User: The target is RutF, an NADH-FMN oxidoreductase of the flavin reductase family, from Arthrobacter.

Target sequence: MTVQVQAPRLTSDFKAAFGGHPAGVAIIAAESDTGPVGITASSVASVSAEPPLLAFSLAANSGSAAALAAADSVVVHLLTAADRDLARIFADSRSERFTDAMAWSRMETGEPLLVHGGYSLRCTVLSRTPAGGSLLLAAEVIEIISPDAVGAPMVYHSRSFHWLGEHSVLGA

Starting minibinder: MSDDSDSSYGYGQLEEFSEEEERLSAEAQRMVEAEVRAAGGRMSLVEQLRLFARILVRLKREYRERNR

Here is the predicted structure of the unmutated complex.
Amino acid sequence: MTVQVQAPRLTSDFKAAFGGHPAGVAIIAAESDTGPVGITASSVASVSAEPPLLAFSLAANSGSAAALAAADSVVVHLLTAADRDLARIFADSRSERFTDAMAWSRMETGEPLLVHGGYSLRCTVLSRTPAGGSLLLAAEVIEIISPDAVGAPMVYHSRSFHWLGEHSVLGA
Amino acid sequence: MSDDSDSSYGYGQLEEFSEEEERLSAEAQRMVEAEVRAAGGRMSLVEQLRLFARILVRLKREYRERNR
């Protein structure tokens, strides 16, 4: 076995590069042995339209993320700008989640479903691949719940939530 | 010094944890590893994840109760 010393410059350059790269924001939720779980994630990516596939990453050794990674099905909530407070709740390990005061329900298939301004994607998990200290999950979308009207998109960038609208259209 | 930048909503980040939560997570991992050894290495990844989550919920509850 060889001991590898990771290059500190590459790690710091990687963090700087992705710290400035904007991302969409989602909450991924599932039912588990310990009750409903969910986490805020910025790693959701579309993979294929036919079949409809997406991917995301989870840290394998965190509490809610471990339970979520073990789930056979998940709901991916694609958040809008109106959902900022919800995104903060599911990003703070000290917050209570899925309380009676929160707007959520259980789907007939068992998954927790949050009330929010965007699309909700019910998925079956196809694979879980170790990737560094995380798991990379691929999932097939088997049901989509559409909002009545899609609100302004939310973007996570430089540790802040932003929204897109007329003010941010390039070339206007 | 302001700590307004201490939020860990970084790209790919799932949750922010305190030092105590990190310690409890490490203990839960050790307990899962012990169960894997007791099972002769026949515990699937999904089984290990479920066990980890259950142990961690219990450890967090016990810690809060002891330190109220």
């Amino acid at each position: 076995m060889t001991v590898q010393v990771q290059a500190p410059r590459l790690t710091s350059d990687f963090k700087a590069a992705f710290g400035g790269h904007p991302a969409g924001v989602a909450i991924i939720a599932a039912e588990s042995d310990t009750g409903p779980v969910g986490i805020t994630a910025s790693s959701v990516a579309s993979v294929s339209a036919e079949p409809p596939l997406l991917a995301f990453s989870l840290a394998a050794n965190s509490g809610s993320a471990a339970a979520l990674a073990a789930a056979d099905s998940v709901v991916v909530h694609l958040l809008t700008a109106a959902d900022r407070d919800l995104a903060r709740i599911f990003a703070d390990s000290r917050s209570e989640r899925f309380t009676d005061a929160m707007a959520w329900s259980r789907m007939e298939t068992g998954e927790p479903l949050l009330v929010h301004g965007g699309y909700s994607l019910r998925c079956t998990v196809l694979s879980r691949t170790p990737a560094g200290g995380s798991l990379l999950l691929a999932a097939e979308v088997i049901e989509i719940i559409s909002p009545d009207a899609v609100g302004a998109p939310m973007v996570y960038h430089s540790r802040s939530f932003h929204w897109l609208g007329e003010h941010s259209v390039l070339g206007a | 010094m302001s700590d307004d930048s201490d939020s860990s909503y970084g790209y790919g980040q799932l949750e922010e944890f305190s030092e105590e939560e990190e310690r409890l997570s490490a203990e839960a991992q050790r307990m899962v590893e012990a169960e894997v050894r007791a099972a002769g290495g026949r515990m699937s990844l999904v089984e290990q994840l479920r066990l980890f989550a259950r142990i961690l919920v219990r450890l967090k509850r016990e810690y809060r109760e002891r330190n109220r």

Advisor: All structures and effects here are computed, not measured, and reflect how a prediction model rates the interface.

User: The binder's loop residue Q13 grazes the target's T40 and S42. What does Q13D do?

Advisor: Predicted affinity is about the same. D13 lies against the target's I39 and hydrogen-bonds to its A59 backbone, with no evident benefit. The starting design remains the template.

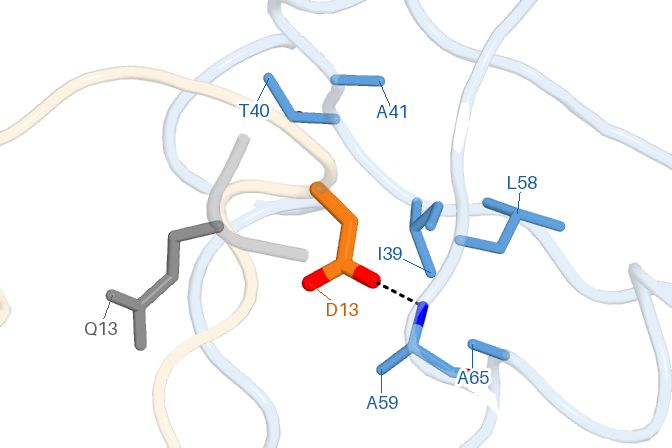
Q13D near the target's I39, T40 and A59, with the old side chain gray, the new one orange and target residues blue. The close-ups each come from a single predicted structure, whose polar contacts are dashed; the text follows the consensus of the predictions, so the two can differ.

User: E21 in the binder's first helix hydrogen-bonds to the target's S93, and R54 in its second helix forms a salt bridge with the target's D33. What about E21L with R54D?

Advisor: Computed binding drops sharply, and the binder cannot be placed reliably. Leucine cannot make the hydrogen bond, and aspartate would put like charges together, so either swap could be responsible. Neither is kept.

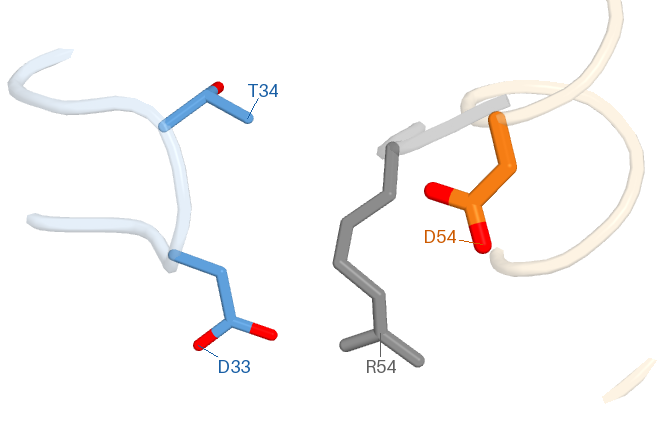
R54D beside the target's D33 and T34.

User: In the binder's loop, G12 brushes the target's S42, while L14 lightly touches its T40, A41, F90 and A91. How do G12A and L14I fare?

Advisor: Predicted binding is essentially unchanged, so the template stays. A12 makes backbone hydrogen bonds with the target's S42 and S43, and I14 does so with T40 while resting against S42, A91 and Y156. Such backbone pairing may not need these particular side chains.

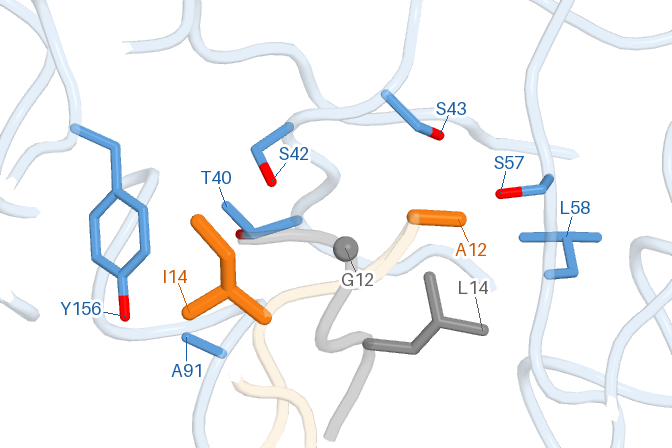
G12A and L14I with the target's T40, S42, S43 and Y156.

User: The next mutant combines E15Q, Q29L and L49F. Binder E15 contacts the target's I39 and S93 and forms a salt bridge with R97. Q29 has no lasting contact, and L49, in the second helix, sits against the target's A66, A69, A70 and L135.

Advisor: This is predicted to impair binding severely, and no dependable pose emerges. Glutamine gives up the charge pairing, and phenylalanine may be too bulky for the alanine-lined patch, but the effects cannot be separated. The swaps are dropped.

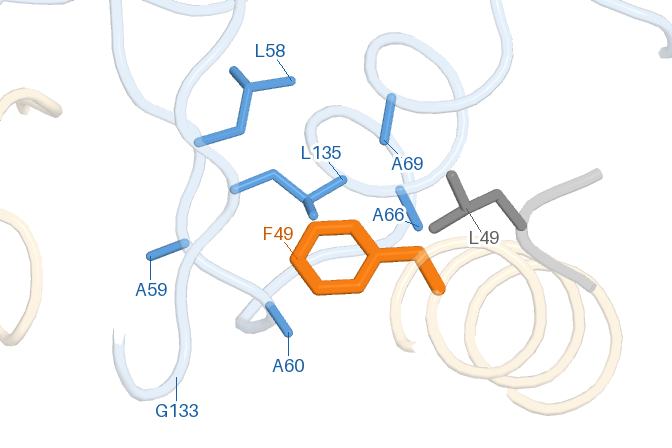
L49F among the target's A66, A69 and L135.

User: What about R23M, at a first-helix position with no consistent target contact?

Advisor: Computed binding holds level. Methionine also stays clear of the target, which probably explains why. The template keeps R23.

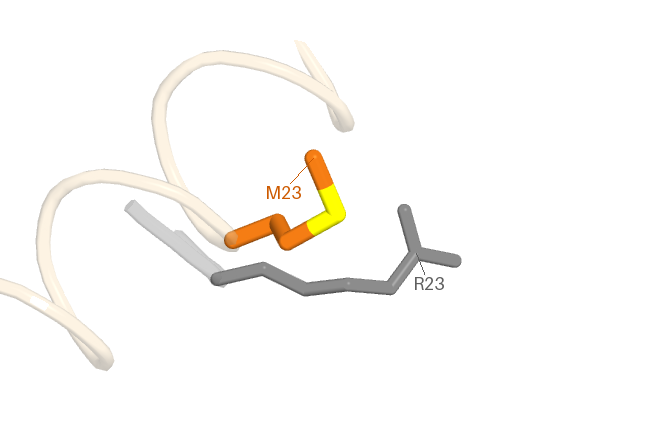
R23M, with no target residue close enough to be drawn.

User: The binder's loop residue Y9 leans on the target's Y156, and V57 in the second helix meets the target's T34. What happens with Y9W and V57F?

Advisor: The pair is predicted to improve binding, and this mutant becomes the template. W9 lies against the target's F18 and G19, while F57 reaches V37 and G63 as well as T34. The larger rings plausibly bury more surface, though the gain could come from either.

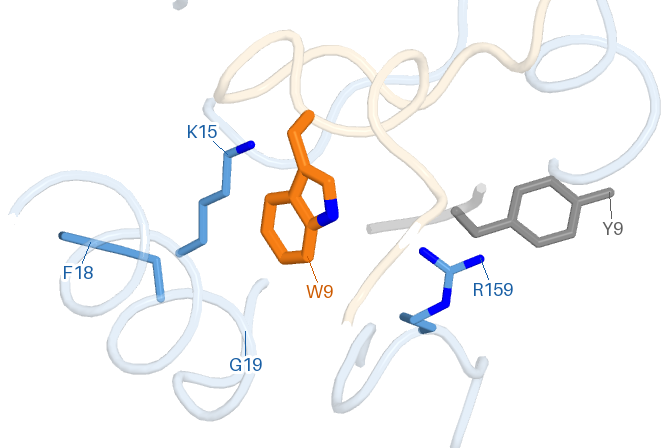
Y9W near the target's F18 and G19, with the old binder laid onto the new pose.

User: Binder E16 hydrogen-bonds through its backbone to the target's A91 and S93, and S18 skims S93 and R94 in the same target loop. And if they become E16Y and S18P?

Advisor: Predicted affinity is higher, and both swaps enter the template. Y16 keeps the backbone bonds and adds contact with the target's D92 and R94. P18 also rests on R94, while W9 loses the target's G19. Tyrosine may cover the target loop better, and proline may stiffen the binder's own.

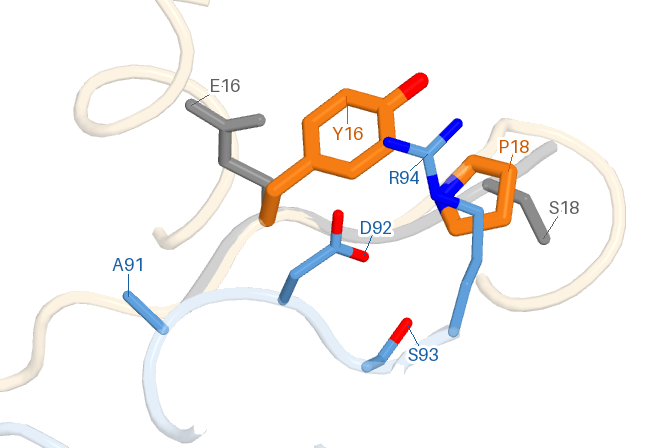
E16Y and S18P along the target's A91, D92, S93 and R94.

User: Now take M1L, L14I and L49R. Binder M1 makes no regular contact. L14 here pairs its backbone with the target's T40 and touches S42 and Y156, and L49 occupies the patch of target alanines and L135.

Advisor: Computed binding falls steeply, with no trustworthy placement, so the template stands. L14I was tolerated earlier and M1 is off the interface, which makes L49R the likeliest cause: it would push a charge into a nonpolar patch.

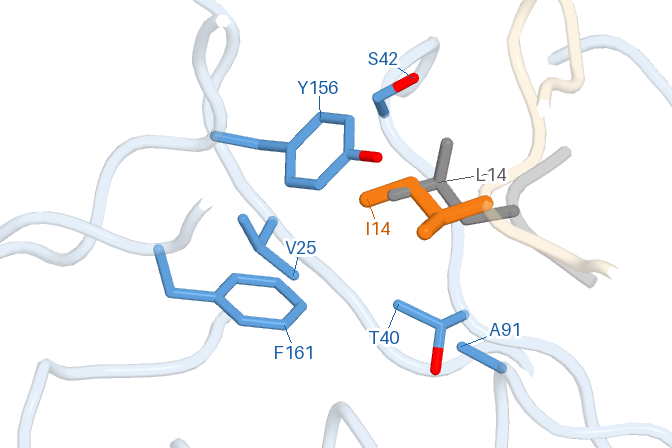
L14I with the target's T40, S42, A91 and Y156.

User: How about G12A, L45K and A53I? Binder G12 now makes backbone bonds with the target's S42 and S43. In the second helix, L45 grazes the target's R128 and L135, and A53 fits against its G63 and A67.

Advisor: They are predicted to weaken binding greatly, leaving the pose uncertain, and are discarded. G12A did no apparent harm before. More likely, isoleucine crowds the close helix contact, or lysine is unwelcome near the target's R128.

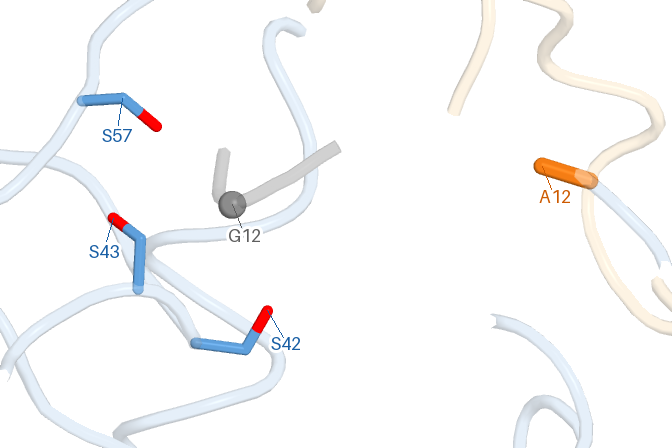
G12A beside the target's S42, S43 and S57.

User: Binder F52, in the second helix, covers the target's N61, S62 and A66, and R54 still pairs with its D33. What do F52E and R54L do?

Advisor: Predicted affinity is far lower, and neither is kept. E52 retains only the target's A66, and L54 hardly reaches D33 or T34. The binder's R50 takes over the salt bridge, yet its Q13 and F17 lose the target's N61. Removing the ring may be the larger cost, but it is not tested alone.

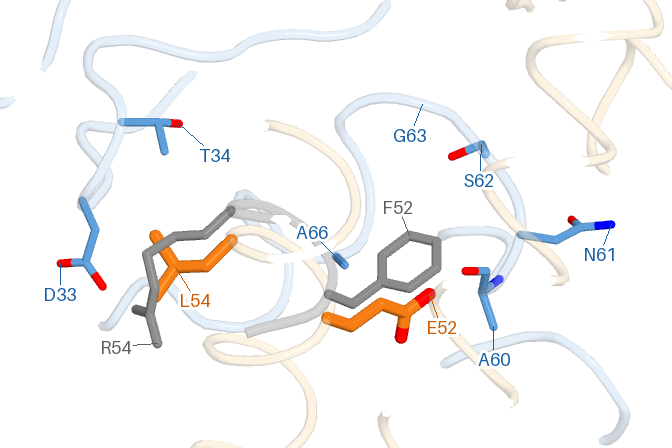
F52E and R54L with the target's D33, T34, N61, S62 and A66.

User: F17 in the binder's loop touches the target's N61, S62 and S93. What about F17I alone?

Advisor: Computed binding goes up, and I17 joins the template. It touches only the target's N61, and the binder's F52 loses S62, so the contacts do not explain the gain. Perhaps a smaller, branched side chain sits more easily between the target's loops.

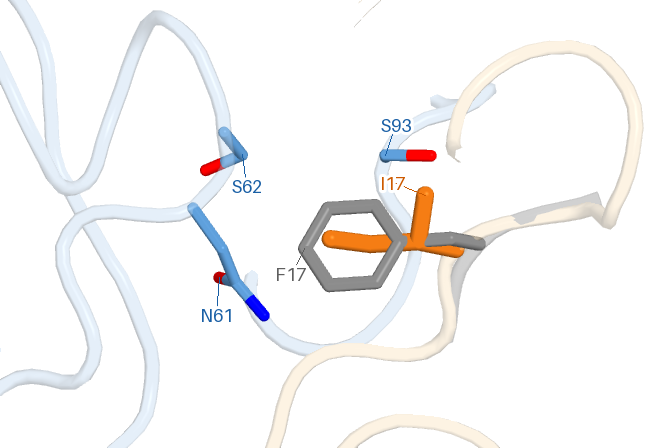
F17I near the target's N61, S62 and S93.

User: Consider Q13N, S25M and L56A. Binder Q13 now contacts the target's I39 and hydrogen-bonds to N61 and the A59 backbone. S25, in the first helix, bonds to the target's N61 backbone, and L56, in the second, rests on its S62.

Advisor: Together they are predicted to strengthen binding, and all three are carried forward. N13 keeps both hydrogen bonds and lies against the target's L58 and A59. M25 settles on the target's S62, which F52 regains, while A56 just brushes G63. Binder G12 loses its bonds to the target's S43. Methionine may fill space that leucine vacates, though no single swap can be credited.

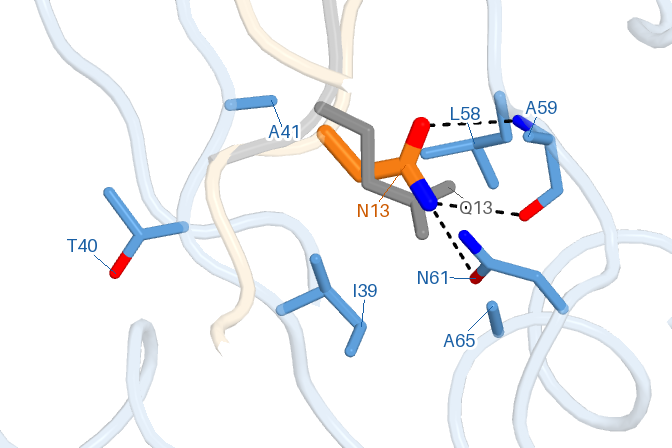
Q13N among the target's I39, L58, A59 and N61.

User: With binder A56 only brushing the target's G63, what does A56I do?

Advisor: Predicted affinity is lower, so alanine stays. I56 makes no firmer contact, and the binder's M25 shifts from the target's S62 to N61. The branched side chain may disturb that packing or suit the helix less well.

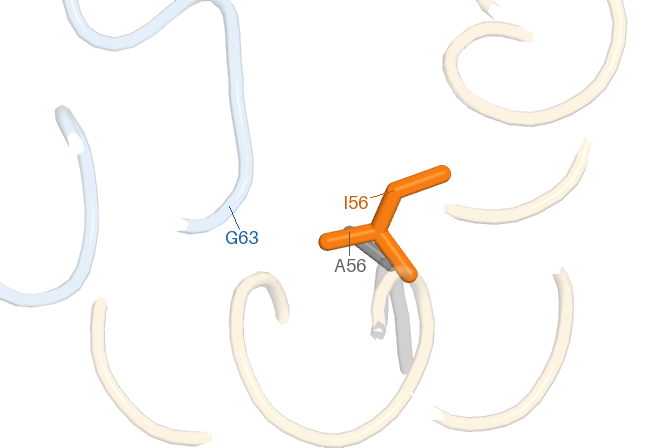
A56I beside the target's G63.

User: Binder N13 hydrogen-bonds to the target's A59 and N61. E15 touches the target's I39, A91 and S93, bonds to S62 and pairs with R97. How do N13D and E15Y fare?

Advisor: Computed binding hardly moves, and the template is unchanged. D13 keeps the bond to the target's A59 but loses N61. Y15 spreads onto the target's S64, F90 and D92 and hydrogen-bonds to R97. Broader packing may compensate for the lost salt bridge.

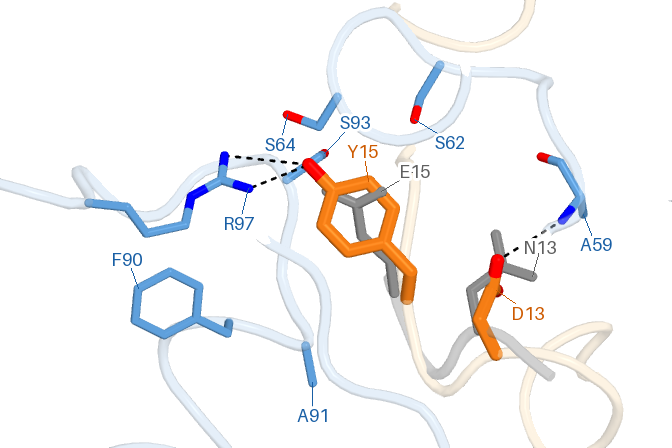
N13D and E15Y with the target's A59, S62, F90 and R97.

User: And D6V, near the binder's N-terminus, where aspartate has no persistent target contact?

Advisor: It makes no real difference to predicted binding. Valine finds no steady partner either, so the position seems to contribute little. D6 stays.

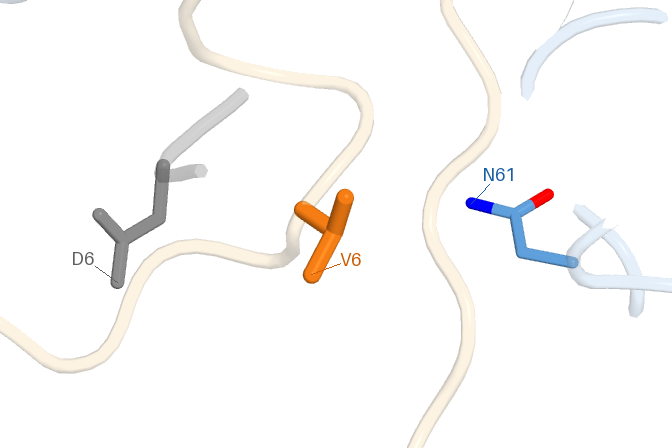
D6V and the target's N61, with the old binder laid onto the new pose.

User: Binder I17 touches the target's N61, and F52 lies over its S62 and A66. What comes of I17Y with F52G?

Advisor: Computed binding goes down a long way, and the mutant is set aside. Y17 meets the target's S93 and hydrogen-bonds to S62, but G52 has no stable contact, and binder N13 loses its bond to the target's N61. Glycine probably leaves a hole and loosens the helix, while tyrosine restores a ring where isoleucine did better than phenylalanine.

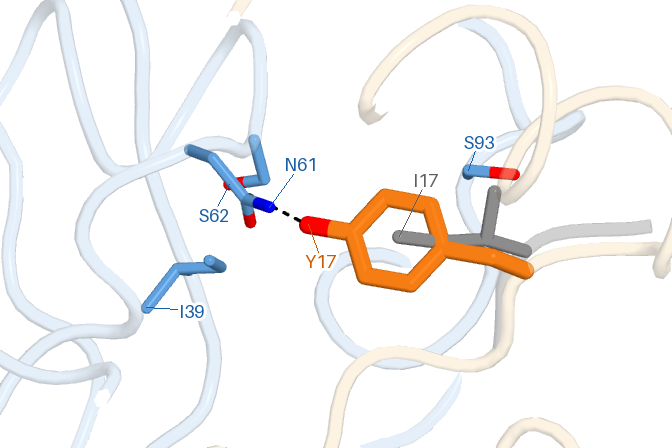
I17Y near the target's N61, S62 and S93.

User: Binder L49 contacts the target's A66, A69, A70 and L135, while R50 only skims its A70 and D72. What about L49S and R50Q?

Advisor: This mutant is predicted to impair binding and is not adopted. S49 and Q50 each touch only the target's A70, although the binder's L45 picks up L135. Serine is probably too small and polar to replace leucine on this patch.

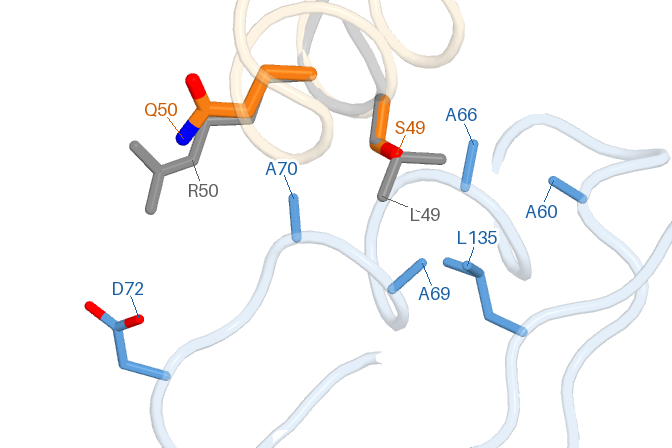
L49S and R50Q with the target's A66, A69, A70, D72 and L135.

User: The binder's loop residue S5 grazes the target's R159, and E21 hydrogen-bonds to its S93. What do S5D and E21F give?

Advisor: Predicted affinity stays about level, so the template remains. D5 has no steady contact, and F21 rests on the target's S93 and R94. Packing seems able to stand in for the hydrogen bond, which casts more suspicion on R54D in the earlier E21L mutant.

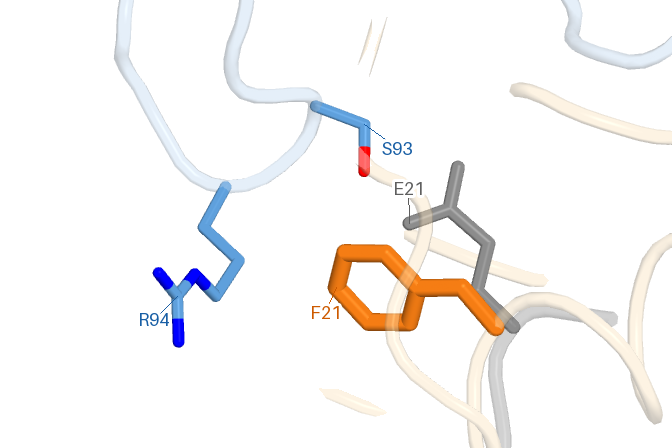
E21F beside the target's S93 and R94.

User: In the binder's second helix, V46 touches the target's R128, and F52 covers its S62 and A66. How about V46L and F52W?

Advisor: They are predicted to weaken binding markedly, and both are dropped. L46 adds the target's A70, W52 trades S62 for A60, and the binder's A53 loses the target's G63. The extra bulk at either position may lift the helix from its seat.

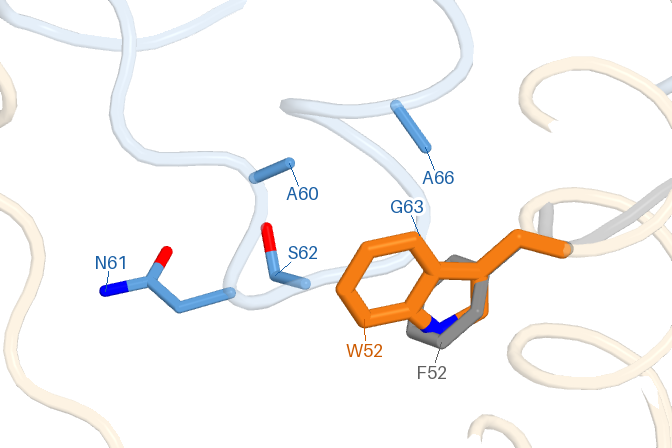
F52W among the target's A60, S62, G63 and A66.

User: Which design is best overall, and what does this target want?

Advisor: The best carries Y9W, Q13N, E16Y, F17I, S18P, S25M, L56A and V57F. Its predicted binding is far stronger than the starting design's, and its interface is modelled with confidence.

Final sequence: MSDDSDSSWGYGNLEYIPEEEERLMAEAQRMVEAEVRAAGGRMSLVEQLRLFARIAFRLKREYRERNR

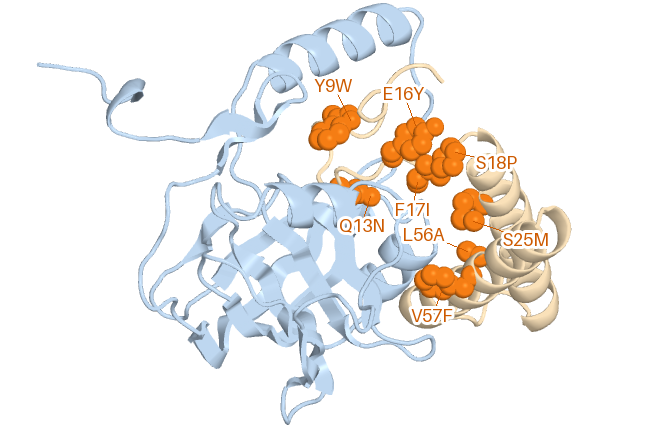
The final complex, with the target pale blue, the binder pale orange and side chains that differ from the start as orange spheres.

The predictions favor a binder loop whose backbone pairs with the target: G12 with S42, L14 with T40, and Y16 with A91 and S93. Within that loop, binder position 13 suits a small polar residue that bonds to the target's A59, and position 15 takes glutamate or tyrosine facing its R97. Isoleucine beats phenylalanine at 17, the only gain traced to a single swap. Y16 and P18 are favored together against the target's R94.

On the helical side, the predictions favor the binder's L49 on the target's alanines and L135, F52 over S62 and A66, a small A53 against G63 and A67, and R54 opposite D33. Binder M25 with A56 and N13, and F57 with W9, help as groups.

They argue against isoleucine at binder position 56, an acid facing the target's D33, and charge, extra bulk or lost packing at binder positions 49 and 52, though all but the first of these rest on combined swaps. Changes away from the interface, at 6 and 23, leave computed binding much as it was.